# Shaping a minibinder against a BLUF domain-containing protein

The surface this binder covers is mostly helical, mixing aliphatic and aromatic side chains with polar and charged ones. It belongs to a BLUF domain-containing protein from Acetobacteraceae, and the binder is a 66-residue chain with three helices.

Target sequence: MKSIEWTPKDGSDAGKCFVISRMSAFTADHWARHVVRALARAGANTPREALQSGIVGLSGQSMALFGHMSDEDCDKAFSGLLDCVKIRRDPHNQAIDPAPLIEADISDPNTLPALRAEAFRLNVDFFKAAIYQIYPLIAILRETQPEDAAPPAA

Starting binder: SDESREDILAVGRELILDVAEETGIPPEDAEELFERVAKESEGSSPDTLMLIMFAPPVKLYAYAQQ

Co-folded model of the target and the binder:
């Protein structure tokens, strides 16, 4: 399946017909590599104390990792998901291809996170395949970088 | 489904468990990590939550290599 139709059921965008597509293999590979690398950059150090607590000590590190992503890296990830989304402004006429979104197509701010989540869900199998190849390499490479810097404002 | 949080959590859980299996980490430990991240991420929007769910696999690979 290459695309799904998704319609919000409530809010000021209710009834609109969005078309959410799977990424190409190239796009999904680039997206997954970007996200994993952004997360690796954001969390270059894992404190040794967290590792001493076993696996459950890593939960707070996962949340901190997201908090350390740059705005640019987050925006790129979010725009990549939204790029999967088009709209049928006249869904009764299936001969018309879905059109790119414009700002006027979305009135409810809750529609944007929902659309991104649907795009993610539709593409997650591609992301998993790409990530499986990347995680081991990034973890190995990252482990040699972070401990040395010490640029604190002191 | 229109319960995006539940769908994203299911994906995140699957990613964590898949990595745990590959790295030899007990599934009960991986499940506990998932539950803590899910609880700590309460209130996050769905799009933010999906980025958060990508982080534990990075940490599991680093943990498994120590």
């Amino acid at each position: 399946m290459k695309s799904i139709e998704w319609t919000p059921k409530d809010g000021s965008d209710a009834g609109k017909c969005f078309v959410i597509s799977r990424m190409s293999a190239f796009t999904a590979d680039h997206w997954a590599r970007h996200v994993v690398r952004a997360l690796a950059r954001a969390g270059a150090n894992t404190p040794r104390e967290a590792l001493q607590s076993g696996i459950v000590g890593l939960s707070g590190q996962s949340m901190a990792l997201f908090g350390h992503m740059s705005d640019e890296d987050c925006d790129k990830a979010f725009s990549g998901l939204l790029d999967c989304v088009k709209i049928r402004r006249d869904p009764h006429n299936q001969a018309i291809d879905p059109a790119p979104l414009i700002e006027a197509d979305i009135s409810d701010p809750n529609t944007l996170p929902a659309l991104r989540a649907e795009a993610f869900r539709l593409n997650v199998d591609f992301f998993k395949a790409a990530i499986y190849q990347i995680y081991p390499l990034i973890a190995i490479l990252r482990e040699t970088q972070p401990e040395d810097a010490a640029p604190p404002a002191a | 489904s229109d319960e995006s949080r539940e769908d994203i959590l299911a994906v995140g859980r699957e990613l964590i468990l898949d990595v745990a299996e590959e790295t030899g980490i007990p599934p009960e430990d991986a499940e506990e990590l998932f539950e803590r991240v899910a609880k700590e991420s309460e209130g996050s929007s769905p799009d933010t939550l999906m980025l958060i769910m990508f982080a534990p696999p990075v940490k599991l690979y680093a943990y498994a290599q120590q």

All structures and binding outcomes here are computed predictions, not laboratory measurements. Each round makes substitutions in the best binder so far, called the incumbent.

## Round 1: E22D, R36A, T48E

In binder helices 1, 2 and 3 respectively, Glu22 hydrogen-bonds to target Tyr132, Arg36 lies against target Val56 and Ser59, and Thr48 touches target Phe66. Do these substitutions improve, impair or maintain binding?

Result: They likely impair it. No reliable pose emerges, so contacts cannot identify the cause.

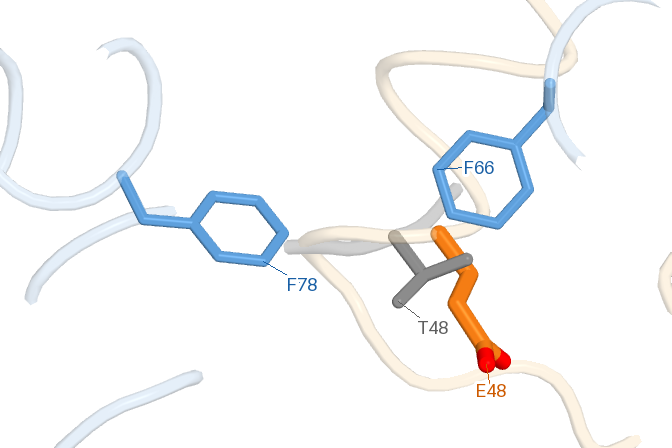
T48E overlaid on the earlier pose near target Phe66 and Phe78, with the old side chain gray, the new one orange and target residues blue. Dashes in these pictures mark polar contacts in a single prediction; the text counts only contacts that most of the models share.

## Round 2: D29E, M50V, P57E

Asp29 in helix 2 touches target Ile55. In helix 3, Met50 nestles against target Leu81, Arg116 and Phe120, and Pro57 meets target Tyr135. Can you tell whether these substitutions damage the interface?

Result: Yes, binding likely suffers. The variant cannot be placed confidently. Valine may lack methionine's reach, or Glu57 may bring charge too near nonpolar surface.

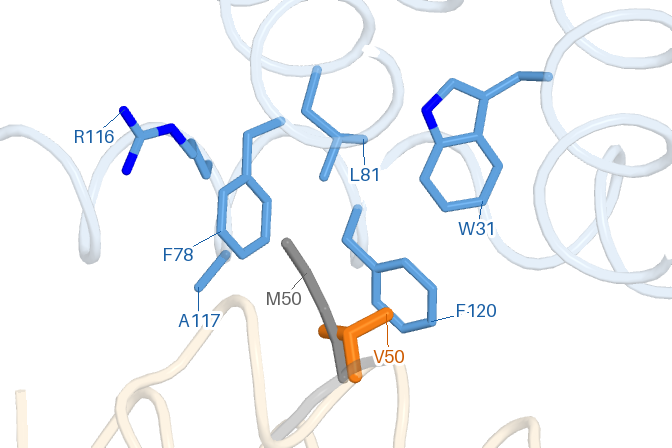
M50V overlaid on the earlier pose near target Leu81, Arg116 and Phe120.

## Round 3: T48S, P57V, V58S

Along helix 3, Thr48 touches target Phe66, while Pro57 and Val58 meet target Tyr135. Does this variant outperform the incumbent at binding?

Result: No, it is predicted to underperform. Its pose is uncertain, but the small, polar serines may give up useful nonpolar packing.

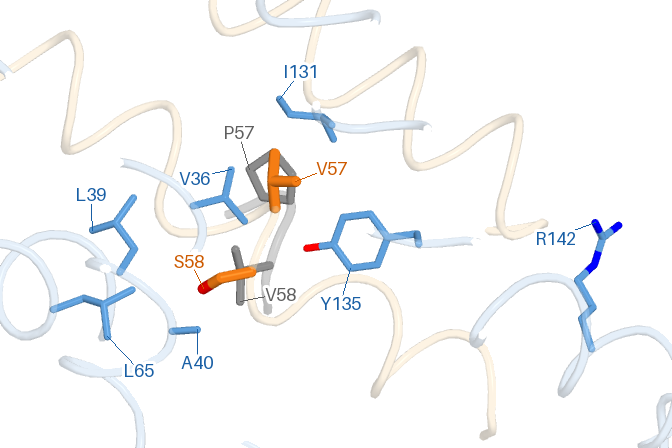
V58S and P57V near target Leu39, Ile131 and Tyr135.

## Round 4: V58L, A62Q

Val58 in helix 3 rests on target Tyr135, and Ala62, a turn later, only grazes target Ala139 and Arg142. Would you expect this pair to improve, impair or maintain binding?

Result: It likely improves binding and is carried forward. Binder Leu58 reaches target Leu39 and Ile138, while Gln62 touches that isoleucine and hydrogen-bonds to target Thr46. Longer side chains may bridge a gap, though neither can be credited alone.

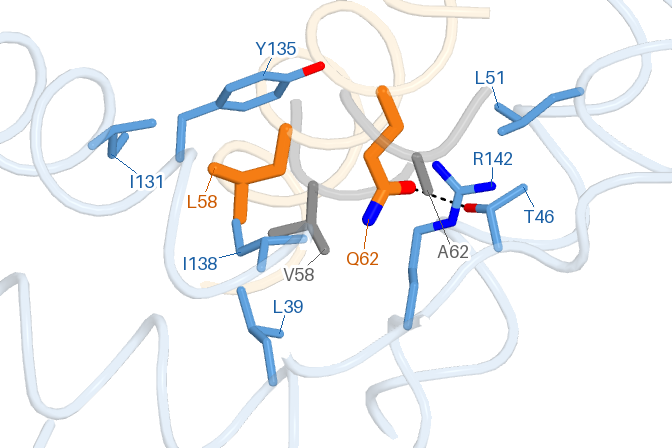
V58L and A62Q near target Leu39, Thr46, Tyr135 and Ile138.

## Round 5: F54M

Phe54, in helix 3, sits among target Trp31, Val35, Phe120, Phe127 and Ile131. Would you be able to tell me whether F54M damages the interface?

Result: No, it likely benefits binding greatly, and it is kept. Met54 retains target Val35, Phe120 and Phe127. Binder Tyr61 and Gln62 gain packing, although Glu14 loses its salt bridge to target Lys128. Flexible methionine may let the helix settle better than a rigid ring does.

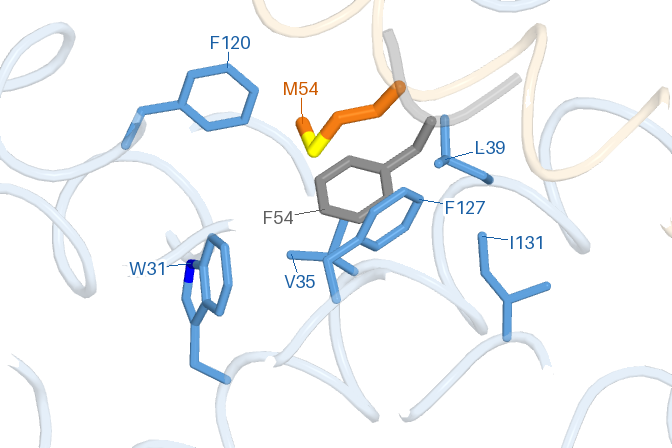
F54M among target Trp31, Val35, Phe120 and Phe127.

## Round 6: S4A

Ser4, early in helix 1, merely brushes target Ala114 and Ala117. Does S4A outperform the incumbent?

Result: No, it is predicted to bind less well. Ala4 is equally peripheral, and the scattered contact shifts in helix 3 offer no clear explanation.

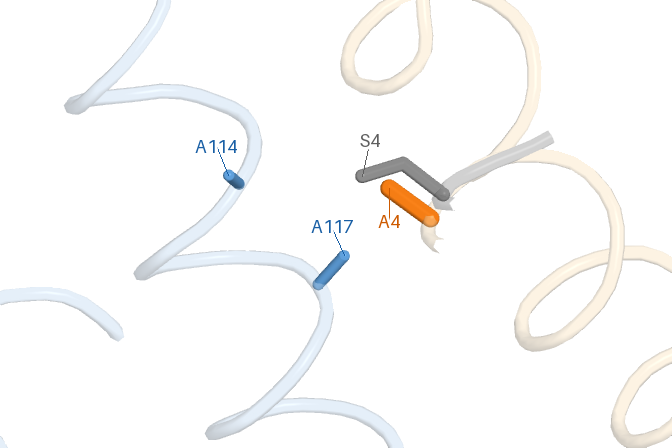
S4A beside target Ala114 and Ala117.

## Round 7: V37F, L58I

Val37 in helix 2 touches target Ser59, and binder Leu58 contacts target Leu39, Ile131 and Tyr135. Does this pair improve, impair or maintain binding?

Result: It likely impairs binding. Phe37 adds target Ser62, which binder Ala55 loses, and Ile58 trades target Tyr135 for Phe127. The bulky ring or isoleucine's branching near the backbone may disturb the fit.

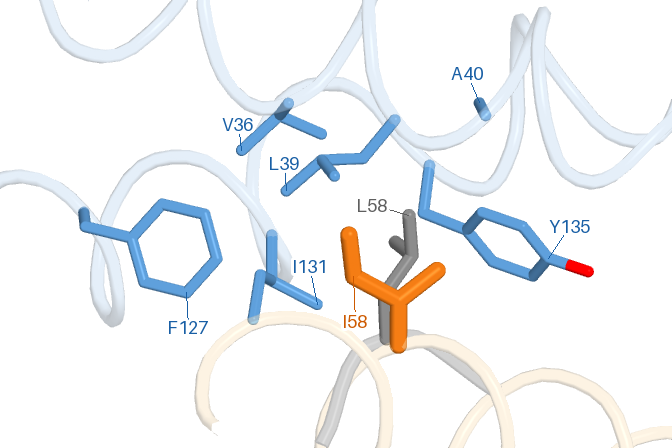
L58I near target Leu39, Phe127, Ile131 and Tyr135.

## Round 8: E40R

Glu40 in helix 2 lies against target Met63. Can you tell whether reversing its charge damages the interface?

Result: Yes, binding likely suffers severely. Arginine appears poorly tolerated in this sequence, but there is no dependable pose to show why.

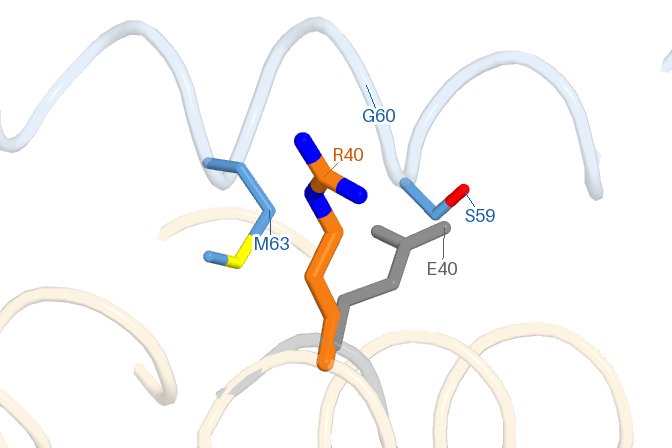
E40R overlaid on the earlier pose near target Ser59, Gly60 and Met63.

## Round 9: D7S, V11I, D47P

In helix 1, Asp7 touches target Arg121 near the like-charged target Glu118, and Val11 meets target Phe120, Arg121 and Val124. Asp47 in helix 3 contacts target Phe78 and Pro113 and forms a salt bridge with target Arg116. Does this variant outperform the incumbent?

Result: No, it is predicted to underperform badly. No trustworthy pose results. Proline cannot form the salt bridge, a plausible cause, though the other substitutions may contribute.

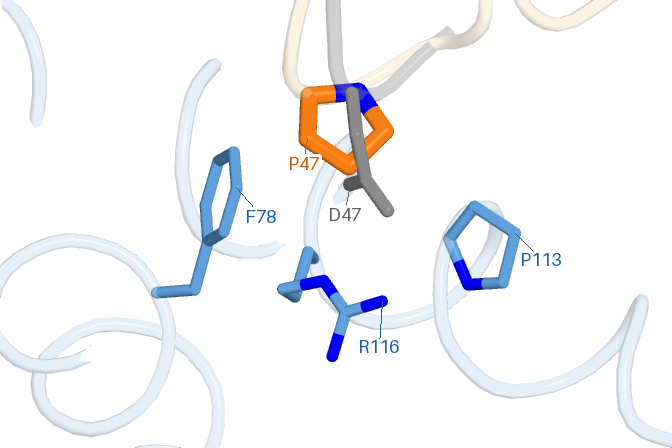
D47P overlaid on the earlier pose near target Phe78, Pro113 and Arg116.

## Round 10: E22D, K59L

Glu22 now leans on target Tyr132. Lys59 in helix 3 lies along target Leu58, Gln61 and Leu65, hydrogen-bonding to the glutamine, with target Arg142 nearby. Do you estimate that this pair improves, impairs or maintains binding?

Result: It likely improves binding, giving a new incumbent. Asp22 hydrogen-bonds to target Tyr132, while Leu59 keeps lysine's packing partners and adds target Ser62. The gain may come from that bond, a better nonpolar fit or relief of repulsion with target Arg142.

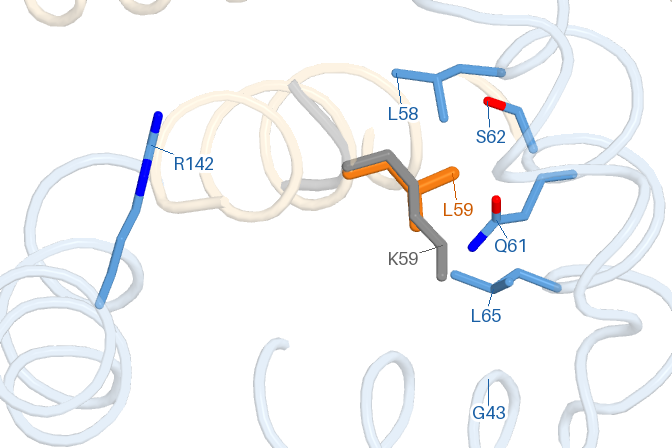
K59L near target Leu58, Gln61, Ser62, Leu65 and Arg142.

## Round 11: D18E, L51K

Asp18 in helix 1 forms a salt bridge with target Lys128. Binder Leu51, in helix 3, sits among target Phe66, Met69, Cys74 and Phe78. Would you say these substitutions damage the interface?

Result: Yes, binding likely suffers greatly. The pose is unresolved. Burying lysine's charge in a nonpolar pocket seems costlier than lengthening an acid, but the two are not separated.

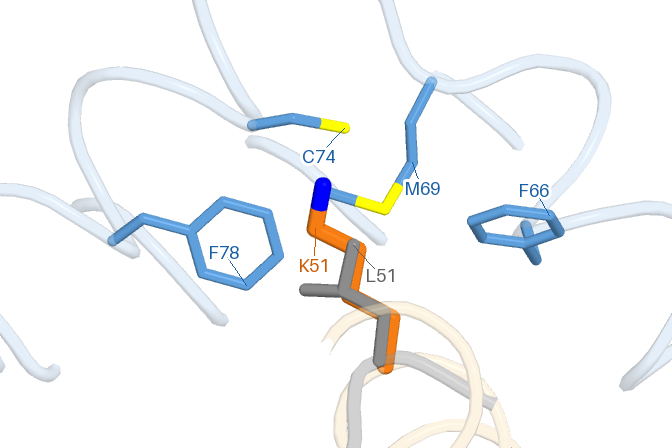
L51K overlaid on the earlier pose among target Phe66, Met69, Cys74 and Phe78.

## Round 12: R36A, P57A

Arg36 rests on target Val56 and Ser59, while Pro57 now just skims target Phe127 and Ile131. Does the double alanine variant outperform the incumbent?

Result: No, they are predicted to perform alike, so the incumbent stays. Both alanines make only faint contact, suggesting that the arginine's packing adds little.

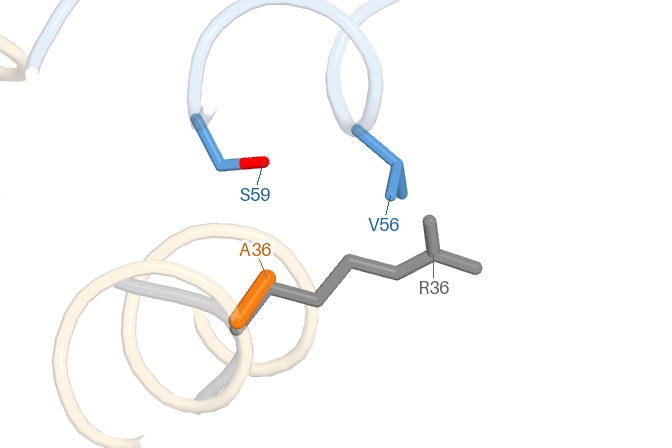
R36A beside target Val56 and Ser59.

## Round 13: V19N, E32D, L51Q

Val19 in helix 1 touches target Tyr132, and Glu32 in helix 2 grazes target Val56. Binder Leu51 occupies the pocket lined by target Phe66 and Phe78. Do these substitutions improve, impair or maintain binding?

Result: They likely impair it severely. No reliable pose is found. Together with round 11, this suggests the pocket disfavors even uncharged polar groups, though Asn19 and Asp32 may share the blame.

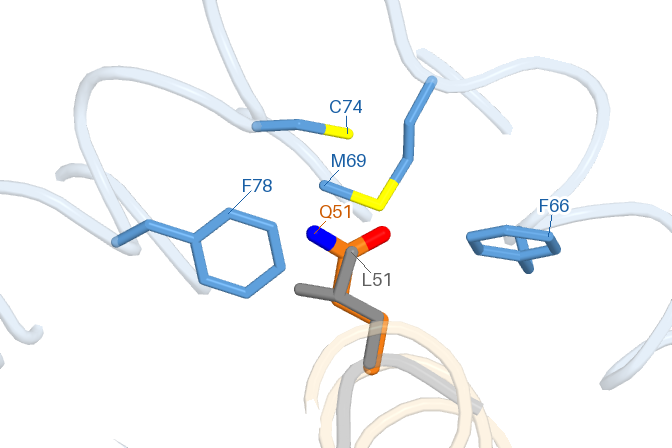
L51Q overlaid on the earlier pose among target Phe66, Met69, Cys74 and Phe78.

## Round 14: M54F, L59H

Met54 contacts target Val35, Phe120 and Phe127, and Leu59 contacts target Leu58, Gln61, Ser62 and Leu65. Can you tell whether this pair damages the interface?

Result: Yes, binding likely suffers greatly. His59 loses target Ser62 and Leu65, Phe54 trades target Val35 for Ile131, and Asp22 parts from target Tyr132. Round 5 suggests phenylalanine is partly responsible, and polar histidine may also fit poorly.

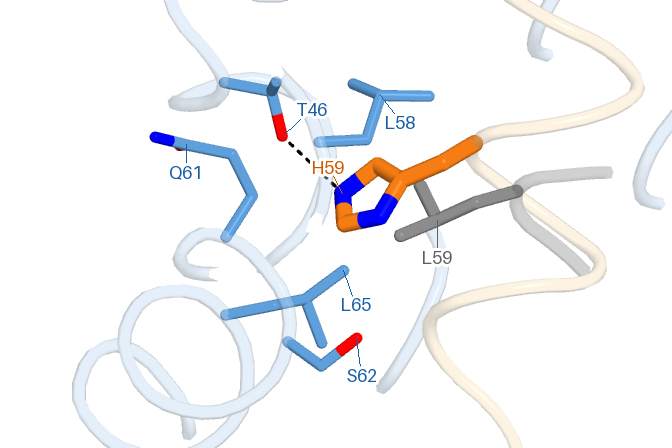
L59H near target Leu58, Gln61, Ser62 and Leu65.

## Round 15: D7T, I8V, E40R

Asp7 lies against target Arg121 near target Glu118, and neighboring Ile8 touches target Ala117. Glu40 now hydrogen-bonds to target Ser59 and touches target Met63. Does this variant outperform the incumbent?

Result: Yes, it is predicted to bind better and takes over. Thr7 adds target Ala117, which Val8 retains. Arg40 keeps glutamate's contacts and also presses against target Ser59. Removing a negative charge near target Glu118 may help. Since E40R alone fares badly in round 8, its effect apparently depends on the surrounding sequence.

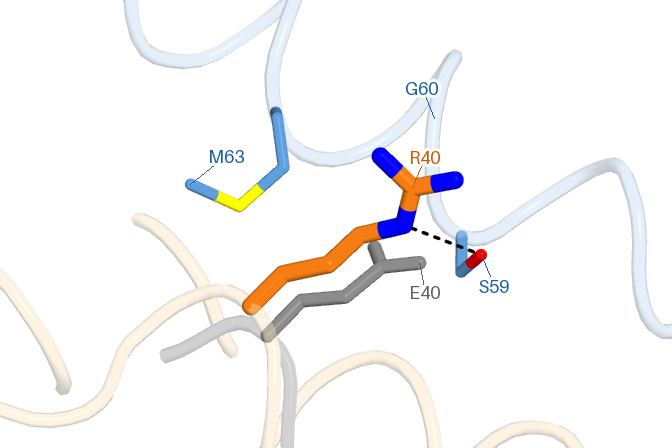
E40R near target Ser59, Gly60 and Met63.

## Round 16: V19I, T48E

Val19 meets target Lys128 and Tyr132, and Thr48 meets target Phe66. Would you expect this pair to improve, impair or maintain binding?

Result: It likely maintains binding and is not adopted. Both replacements keep the same partners, suggesting room for longer side chains.

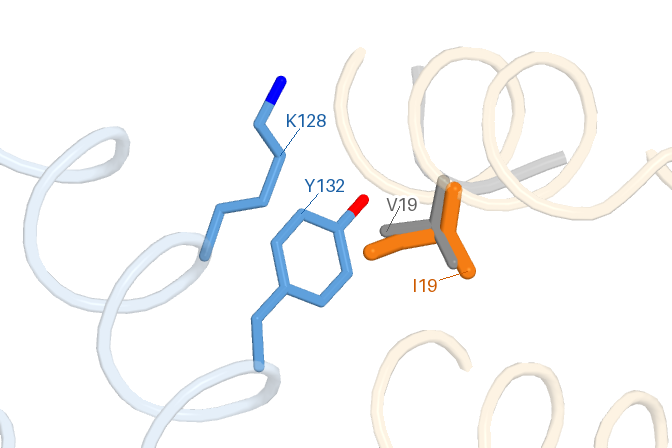
V19I beside target Lys128 and Tyr132.

## Round 17: D22E, P57L

Asp22 has a salt bridge to target Lys128 and a hydrogen bond to target Tyr132, while Pro57 rests on target Ile131. Would you say these substitutions damage the interface?

Result: Yes, binding likely suffers. Glu22 keeps those interactions, but Leu57 shifts to target Phe127, and binder Thr7, Val11 and Leu15 lose packing. Either larger side chain might nudge helix 1 away.

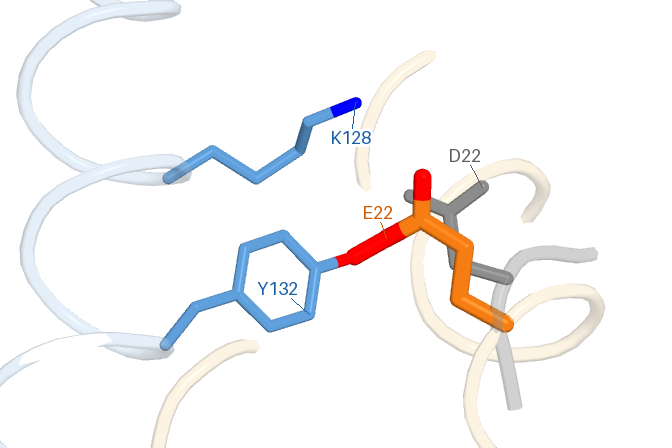
D22E beside target Lys128 and Tyr132.

## Round 18: P57A

Pro57 sets its compact ring against target Ile131. Does P57A alone outperform the incumbent?

Result: No, predicted binding is similar, and proline stays. Ala57 only brushes target Phe127 and Ile131, so the ring's contact seems dispensable.

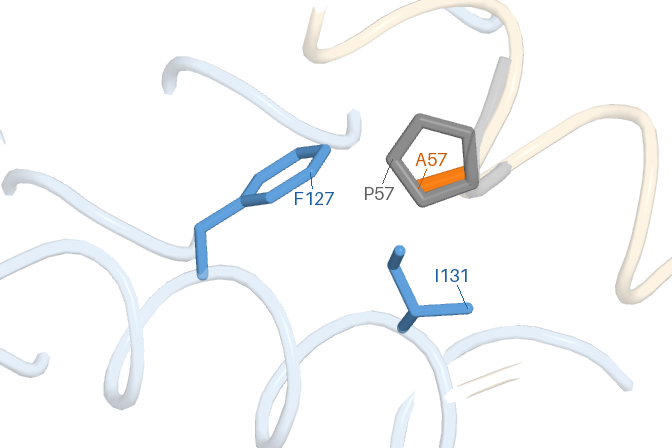
P57A near target Phe127 and Ile131.

## Round 19: R36A, P57A

In this incumbent, Arg36 touches target Val56 and Pro57 touches target Ile131. Does replacing both improve, impair or maintain binding?

Result: It likely maintains binding, leaving the incumbent in place. The alanines scarcely reach the target, and Arg40 gains contact with target Gly60. Neither original side chain appears essential.

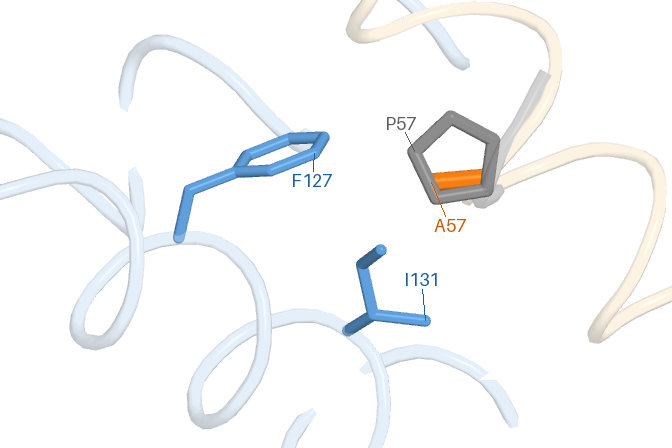
P57A beside target Phe127 and Ile131.

## What this target wants from a binder

The best design carries D7T, I8V, E22D, E40R, F54M, V58L, K59L and A62Q, and is predicted to bind far better than the start, with a confidently modelled interface.

Final binder: SDESRETVLAVGRELILDVAEDTGIPPEDAEELFERVAKRSEGSSPDTLMLIMMAPPLLLYQYAQQ

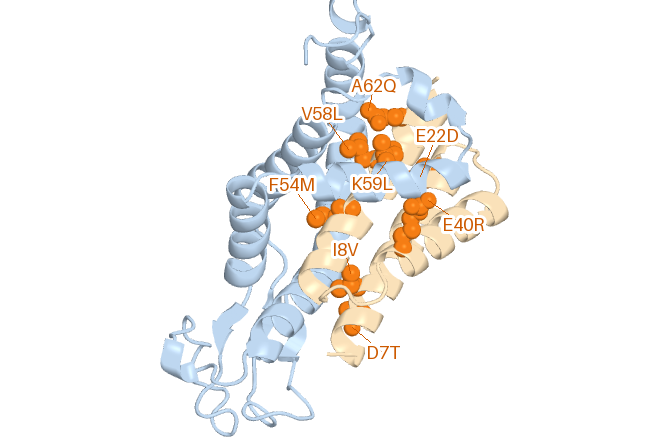
The whole final complex, with the target pale blue, the binder pale orange and side chains that differ from the start as orange spheres.

The predictions favor a nonpolar face on helix 3. Binder Met50 and Met54 meet target Phe120, binder Leu51 fills the pocket at target Phe66 and Phe78, binder Leu58 reaches target Leu39 and Ile131, and binder Leu59 covers target Leu58 and Leu65. Methionine over phenylalanine at position 54 is the only gain traced to a single substitution.

Around this face, the favored design pairs acids with target bases: Asp47 with target Arg116, and Asp18 and Asp22 with target Lys128. It also places neutral Thr7 near target Glu118 and Gln62 against target Tyr135.

Binder positions 36 and 57 tolerate alanine, and position 48 can accept glutamate. The predictions argue against polar residues at 51, serine at 58, histidine at 59, proline at 47 and added bulk at 37 or 57, although all these warnings come from combined substitutions. They also favor retesting each substitution in context: E22D, R36A and T48E fare poorly together in the starting design, yet each is tolerated in a later one.